Mutating a minibinder against a DUF4476 domain-containing protein

The target, a DUF4476 domain-containing protein from a Gemmatimonadota bacterium, was represented by this sequence: MLKIGVKLGWNFPAIRDDDLISYAEVCSSDRDRNEMMEVVAPHFEGGFTQWSATRLLWAFTFDSGRLDAVELFQEELQELSEQDRRYILREFSQGSSREKAEELLLR

The starting design was a minibinder of 93 residues: SPRIEKELKEGIAQAFAVNGLEVDEDSELFQIVADAIKNIDDEDEFVEVLETAMSGLSEELVDDILNELFKVIADYRKKQKIEARAKAAAKNN

Predicted starting complex, target first:
């Protein structure tokens, strides 16, 4: 796990969408991914493209982890067009997590 | 798809085998694992179901098997998404 290395604190310059994806991809569980995203989110700048948002959600294994990521980055994801926000929601299976993600992104 | 289902069964068997366990694909344990991989969309629920199904094993062995199964479920779900998207693209042709 990269948890300790990331928590050193001295290595958080401005973080871009590609960096978020790389950090999510090195974790072995969605619990660790969400913890990592919580740590790095205050340093995130530049927002998402539809593609980078899709790639970030793709890195998660469970819809519960994806939903937590959408909640964490709601403001940045809301900056995407409505068409792009609808597109990234395809990463969710049908069910309550998708309904909650739609509530966060399409309202 | 038959290929993705075969690879899932092989992945489950391998997750147990690398930890020294041979689990028949017709066994109740194997079926509980396969059903969890297909149907559970919450990580805590996934872990709880599998810890319960393996309650006769040591915590250390269960953790090792779960770590392997995280790889199996990630691989299975990505393959399913790739197939579904390829199928959708073919319809647009």
């Amino acid at each position: 796990m990269l948890k300790i290395g990331v928590k050193l604190g001295w290595n958080f310059p401005a973080i871009r969408d590609d960096d978020l994806i790389s950090y999510a991809e090195v974790c072995s569980s969605d619990r660790d991914r969400n913890e990592m995203m919580e740590v790095v989110a205050p340093h995130f700048e530049g927002g998402f493209t539809q593609w980078s948002a899709t790639r970030l959600l793709w890195a998660f294994t469970f819809d519960s982890g994806r939903l937590d990521a959408v909640e964490l980055f709601q403001e940045e994801l809301q900056e995407l067009s409505e068409q792009d926000r609808r597109y990234i929601l395809r990463e969710f299976s049908q069910g309550s997590s998708r309904e909650k993600a739609e509530e966060l992104l399409l309202r | 798809s038959p290929r993705i289902e075969k690879e899932l069964k092989e992945g489950i068997a391998q997750a147990f085998a690398v930890n020294g366990l041979e689990v028949d694909e017709d066994s109740e344990l194997f079926q509980i694992v396969a059903d969890a991989i297909k149907n559970i969309d919450d990580e805590d629920e996934f872990v709880e179901v599998l810890e319960t199904a393996m309650s006769g094993l040591s915590e250390e062995l269960v953790d090792d098997i779960l770590n392997e199964l995280f790889k199996v479920i990630a691989d299975y779900r990505k393959k399913q998404k790739i197939e579904a998207r390829a199928k959708a693209a073919a319809k647009n042709n």

The site was mostly helical. One binder loop and the start of helix 3 met target D30, R31 and the stretch from F62 to S64, while binder helix 4 ran past target T61, F62, W58, R90 and E91. All structures and outcomes here were predicted by computer, and none was measured. Each variant was built on, and compared with, the best binder so far, called the working design.

The first mutation, R77K, replaced a helix 4 arginine that hydrogen bonded to the backbone of target T61. Under this variant, interaction with the target was predicted to be favoured. The lysine only grazed T61, so the hydrogen bond appeared dispensable, although the contacts did not explain the gain. R77K entered the working design.

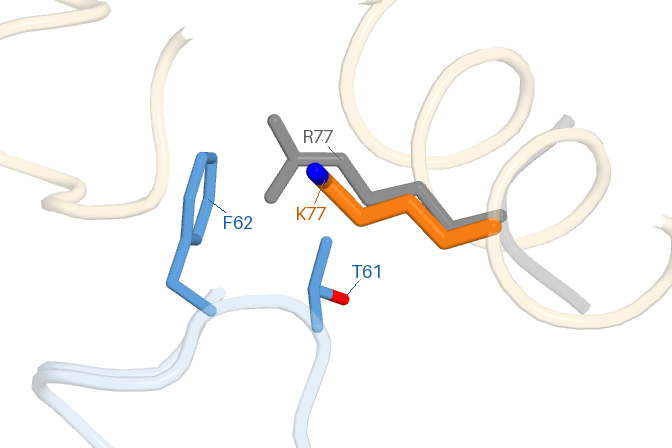
R77K beside target T61 and F62, with the old side chain in gray, the new one in orange and target residues in blue. Only one of the repeated predictions is pictured each time, with dashes for its possible hydrogen bonds; some don't hold up in repeat predictions, and the text doesn't count them.

K81R changed a helix 4 lysine that lay against target W58, near R66, and formed a salt bridge and a hydrogen bond with target E91. The variant was modelled as associating far less readily, and was set aside. Arginine stayed beside W58 and the similarly charged R66 but lost both links to E91. Its broader tip probably could not take up the position that lysine had held.

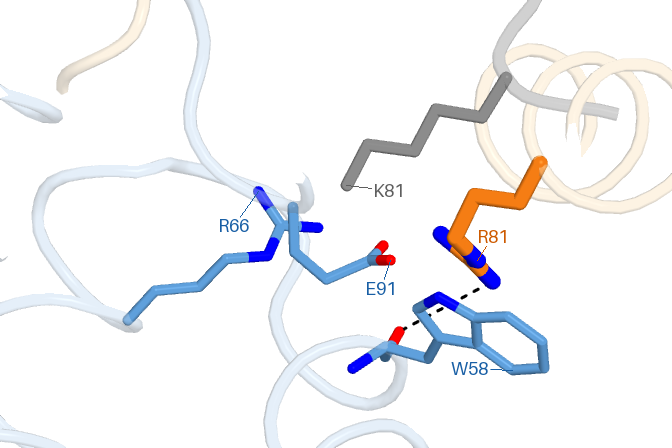
K81R with target W58, R66 and E91.

E43L and R85N came together. Binder E43, in helix 3, hydrogen bonded to the backbone of target D30 and R31 and touched F62, while R85, in helix 4, formed a salt bridge with target E91. With this pair included, the binder was expected to fall far short of the working design. No reliable pose emerged, and the pair was dropped. Each mutation removed a charged group engaged with the target, so either could have been responsible.

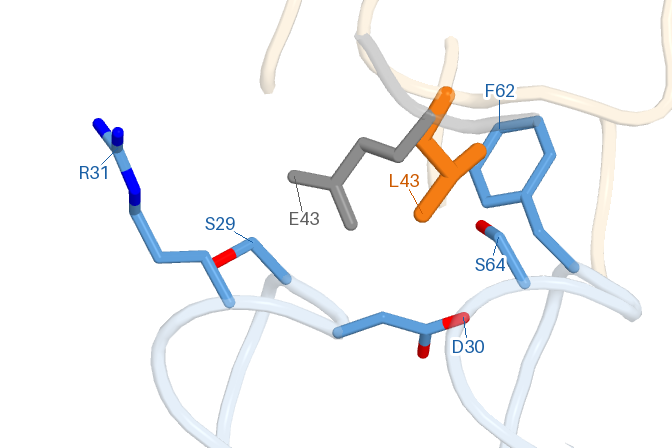
E43L, laid onto the earlier design's pose, with target D30, R31 and F62.

E43M altered the same glutamate on its own. Predicted interaction was strongly disfavoured, and again the binder could not be placed with confidence. Methionine has similar reach but no carboxylate to accept hydrogen bonds from backbone NH groups, which suggested that length alone was insufficient here. E43 stayed.

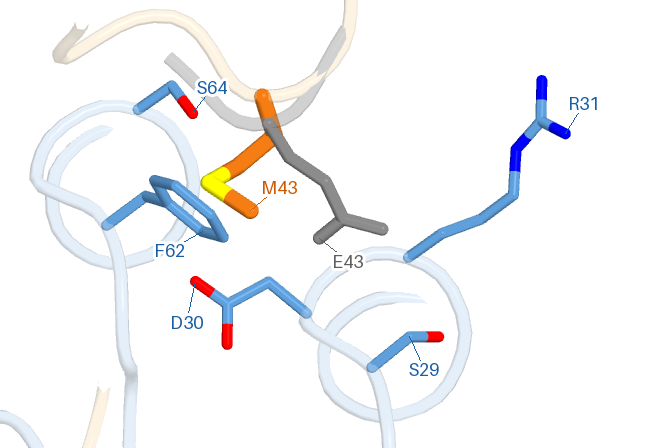
E43M, laid onto the earlier design's pose, with target D30, R31 and F62.

A74G removed a methyl group in helix 4 that rested on target T61. The variant was predicted to associate more readily than the working design. Glycine made only faint contact with T61. It usually destabilizes a helix, but here the extra room may have let helix 4 settle better against the target. A74G was carried forward.

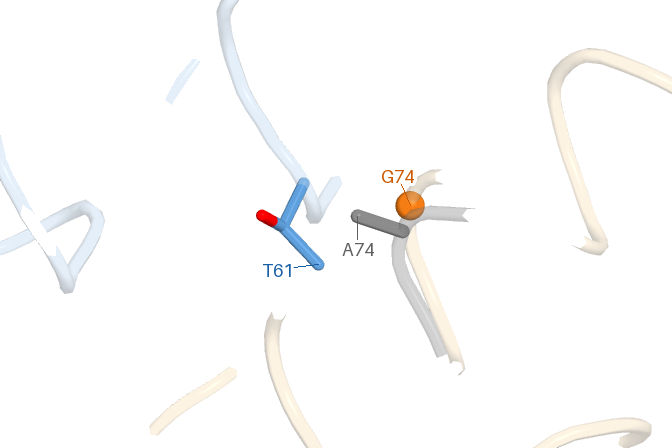
A74G beside target T61.

D41N was paired with F46L. The binder's loop residue D41 formed backbone-to-backbone hydrogen bonds with target D63 and S64, its charge lying close to that of D63, and binder F46, in helix 3, leaned on target F62. The binder carrying both was expected to perform far worse, and was discarded. It had no dependable pose. Losing the aromatic pairing with F62 was a plausible cause, but could not be separated from the loop change.

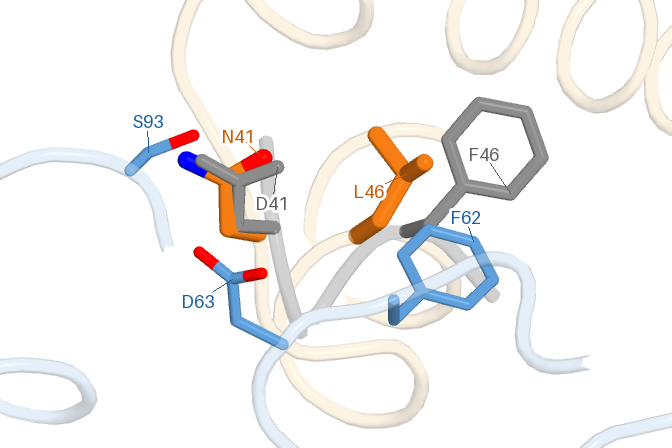
D41N and F46L with target F62, D63 and S93.

D41F put an aromatic ring in place of that aspartate beside target D63. Interaction was computed to be disfavoured, so the mutation was not kept. Phenylalanine preserved the backbone bonds, removed the like-charge pairing and reached target S93 and Q94. These apparent improvements left the decline unexplained.

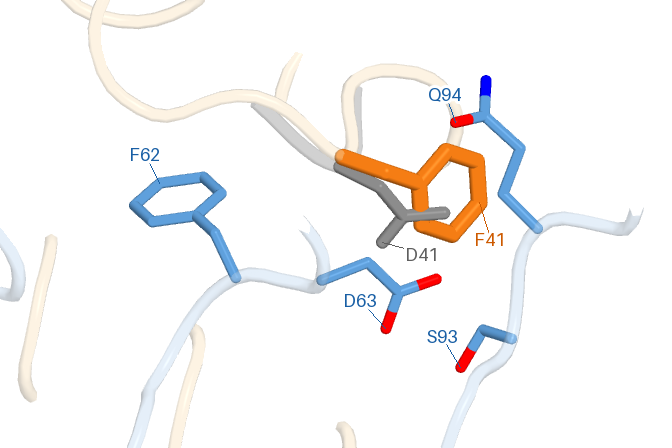
D41F with target D63, S93 and Q94.

D41Q gave the same position a neutral, polar side chain. This variant was modelled as associating far less readily, and D41 remained. The backbone bonds survived, but helix 4 contacts shifted: binder I73 lost target F62, K78 lost W58, and K81 lost its hydrogen bond to E91, though K81 and R85 gained contact with W58 and K77 bonded to T61. The loop mutation seemed to affect how the distant helix sat.

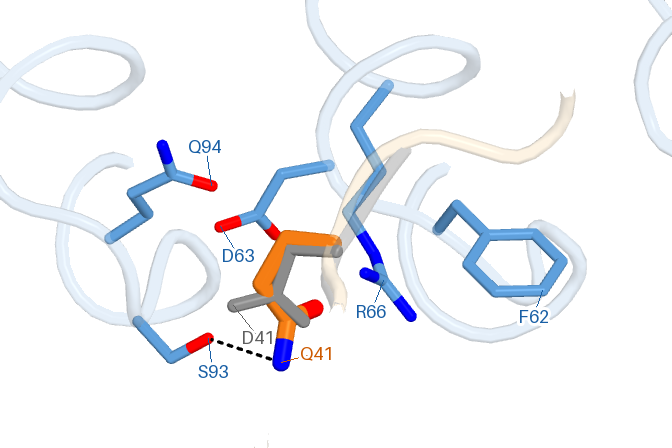
D41Q with target F62, D63, S93 and Q94.

F70H replaced a helix 4 phenylalanine that touched target S29 and F62. With histidine there, the binder was predicted to underperform the working design by a wide margin. The new ring met S29 and T61 but no longer F62, probably because it was smaller and more polar. F70 was retained.

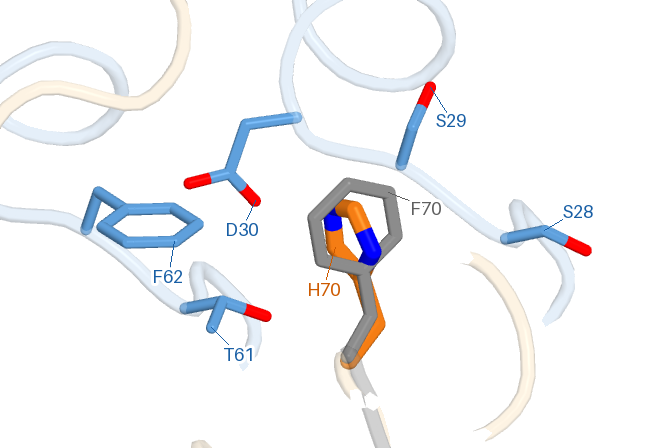
F70H with target S29, T61 and F62.

R3K changed a helix 1 residue with no lasting target contact. Predicted interaction was essentially unaffected. Lysine likewise stayed clear of the target, as suited a conservative exchange outside the interface, and the working design kept R3.

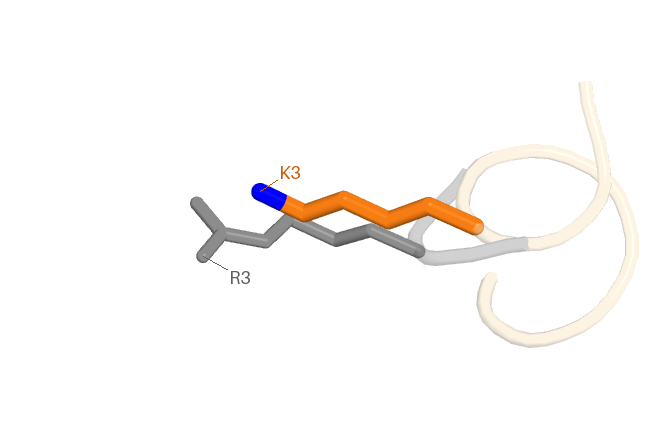
R3K, with no target residue close enough to be drawn.

D41Q was next combined with I73A, which shortened a helix 4 side chain lying against target T61 and F62. The double variant was predicted to associate more readily, and became the working design. Q41 kept the backbone pairing, added a hydrogen bond to the backbone of target D63 and reached S93 and Q94. A73 scarcely met T61, while binder E43, F70 and K77 gained contact with target S29, S28 and T61, respectively.

Because D41Q alone had fared poorly on the same background, I73A made the difference in its presence, perhaps by making room for a fit that suited both loop and helix. I73A was not tested alone, so whether it needed Q41 remained open.

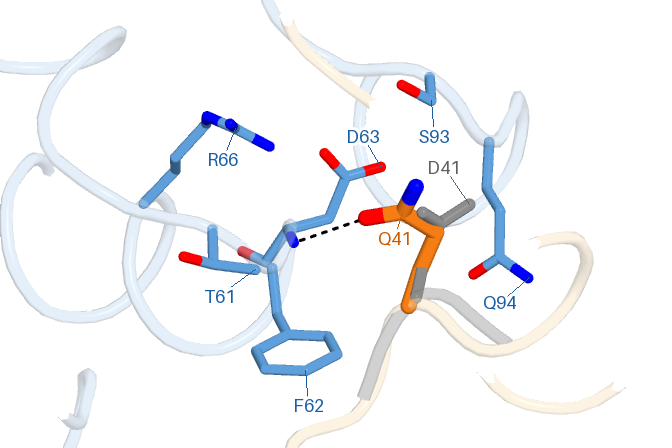
D41Q in the double variant, with target D63, S93 and Q94.

R85T shortened the arginine that formed a salt bridge with target E91 and also touched R90 and bonded to its backbone. With this mutation, the binder was expected to trail the working design. Threonine, probably too short to reach those partners, merely brushed target W58, and binder K77 and K78 lost contact with target F62 and W58, respectively. R85 stayed.

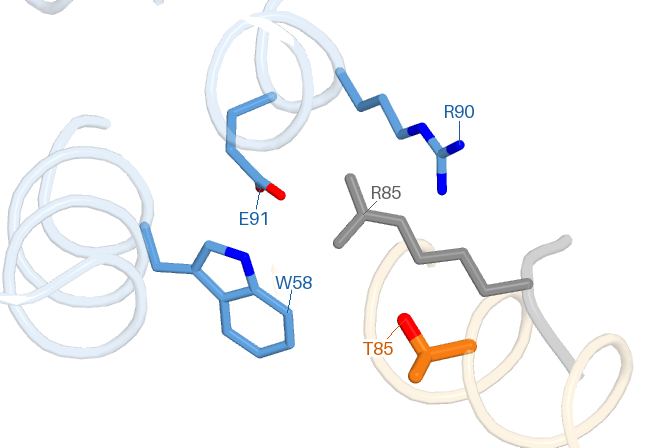
R85T with target W58, R90 and E91.

Q41R and K78H altered the glutamine beside target D63, S93 and Q94 and a helix 4 lysine resting on target W58. Interaction was predicted to be strongly disfavoured, and neither was adopted. R41 kept the backbone pairing and bonded to S93, but lost its other contacts with D63 and Q94, while H78 still met W58. Binder D44 gained a salt bridge with target R31, and R85 lost its bond to R90. The blame could not be divided between the two mutations.

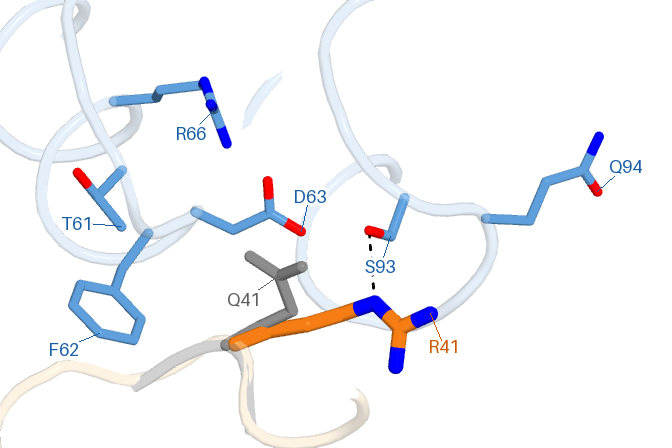
Q41R with target D63, S93 and Q94.

D42E lengthened a binder loop aspartate that sat against target S64. The variant was modelled as associating less readily, and was dropped. Glutamate only skimmed target F62, S64 and S97, and neighbouring Q41 lost its extra hydrogen bond to D63. Keeping the charge was apparently not enough to preserve the loop's fit.

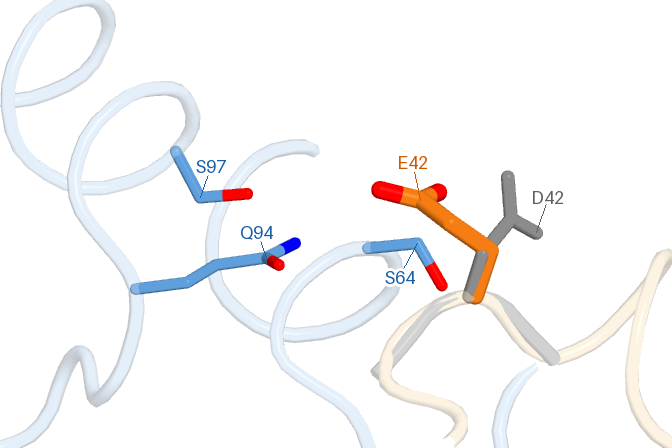
D42E with target S64, Q94 and S97.

E43H was combined with N67G, changing the glutamate bonded to target D30 and R31 and a helix 4 asparagine that grazed target S28. The binder with both was expected to fall well behind, and was discarded. H43 touched R31 and F62 but lost the bonds to the D30 and R31 backbone, G67 made no steady contact, and Q41 lost several of its own. The result agreed with a need for glutamate at 43, though glycine might also have loosened helix 4.

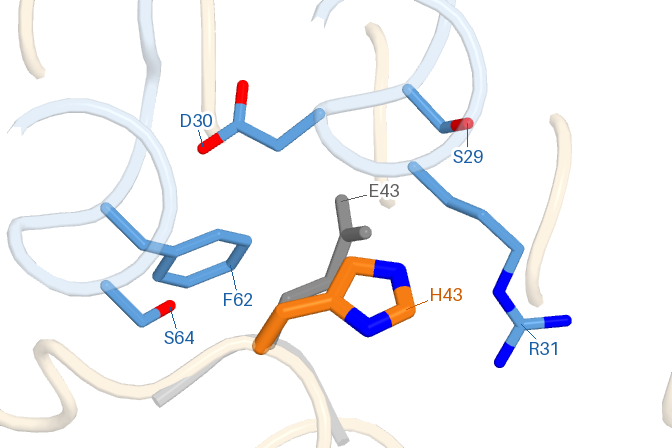
E43H with target D30, R31, F62 and S64.

D42A trimmed the aspartate against target S64 to a methyl group. Predicted interaction was disfavoured, so D42 remained. Alanine hardly reached target F62 and S64, and Q41 lost its extra bond to D63 along with its contacts to S93 and Q94. Since both longer and shorter replacements disturbed Q41, aspartate probably helped to position the loop.

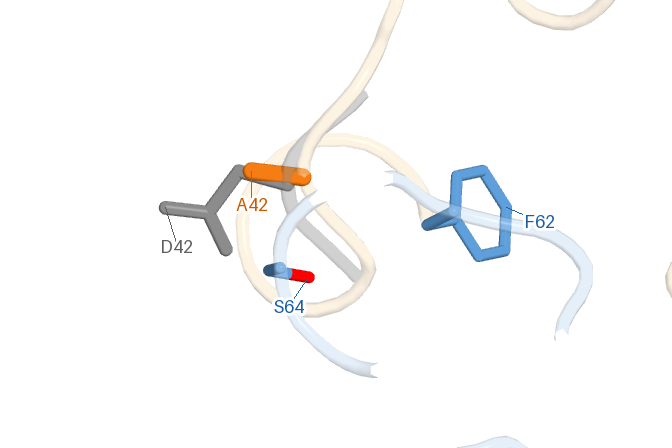
D42A with target F62 and S64.

F46K and R85I replaced the phenylalanine against target F62 and the arginine engaging target R90 and E91. The variant was predicted to associate far less readily, yielded no trustworthy pose and was not kept. A charge beside an aromatic patch and the loss of a salt bridge could each have contributed.

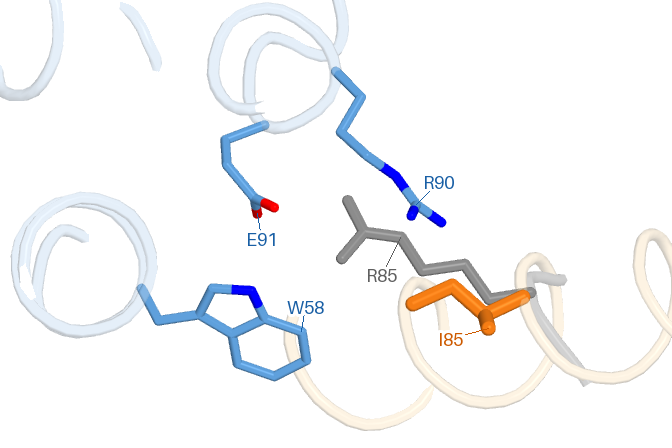
R85I, laid onto the earlier design's pose, with target W58, R90 and E91.

The best design overall carried D41Q, I73A, A74G and R77K. It was predicted to bind far better than the starting design, with a confidently modelled interface.

Its sequence was: SPRIEKELKEGIAQAFAVNGLEVDEDSELFQIVADAIKNIQDEDEFVEVLETAMSGLSEELVDDILNELFKVAGDYKKKQKIEARAKAAAKNN

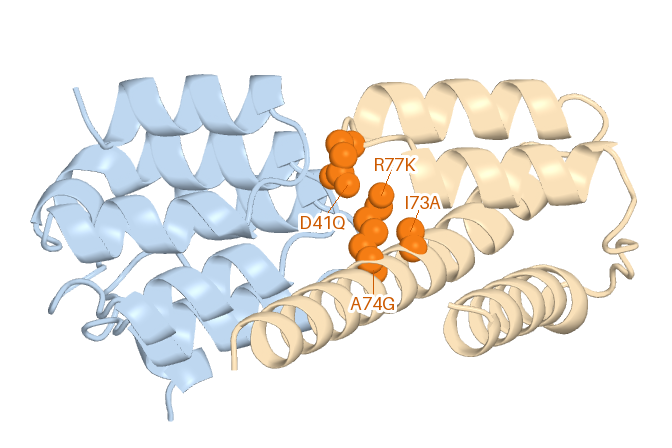
The final complex, with the target in pale blue, the binder in pale orange and side chains that differ from the start as orange spheres.

Against this target, the predictions favoured a binder loop that paired its backbone with target D63 and S64, with aspartate at 42 and glutamate at 43 to engage the backbone of target D30 and R31. They favoured phenylalanine at binder position 70 against target F62, and probably at 46, which was only changed in pairs. Target E91 was best served by lysine at 81 and arginine at 85, while binder K78, K81 and I82 covered target W58. Facing target T61, smaller residues were preferred: glycine at 74, lysine rather than arginine at 77, and alanine at 73 when glutamine occupied 41.

The changes to avoid, by these predictions, were removing the carboxylate at 43, resizing residue 42, putting a polar ring at 70, giving up either salt bridge to target E91, and introducing glutamine at 41 while the bulky I73 remained.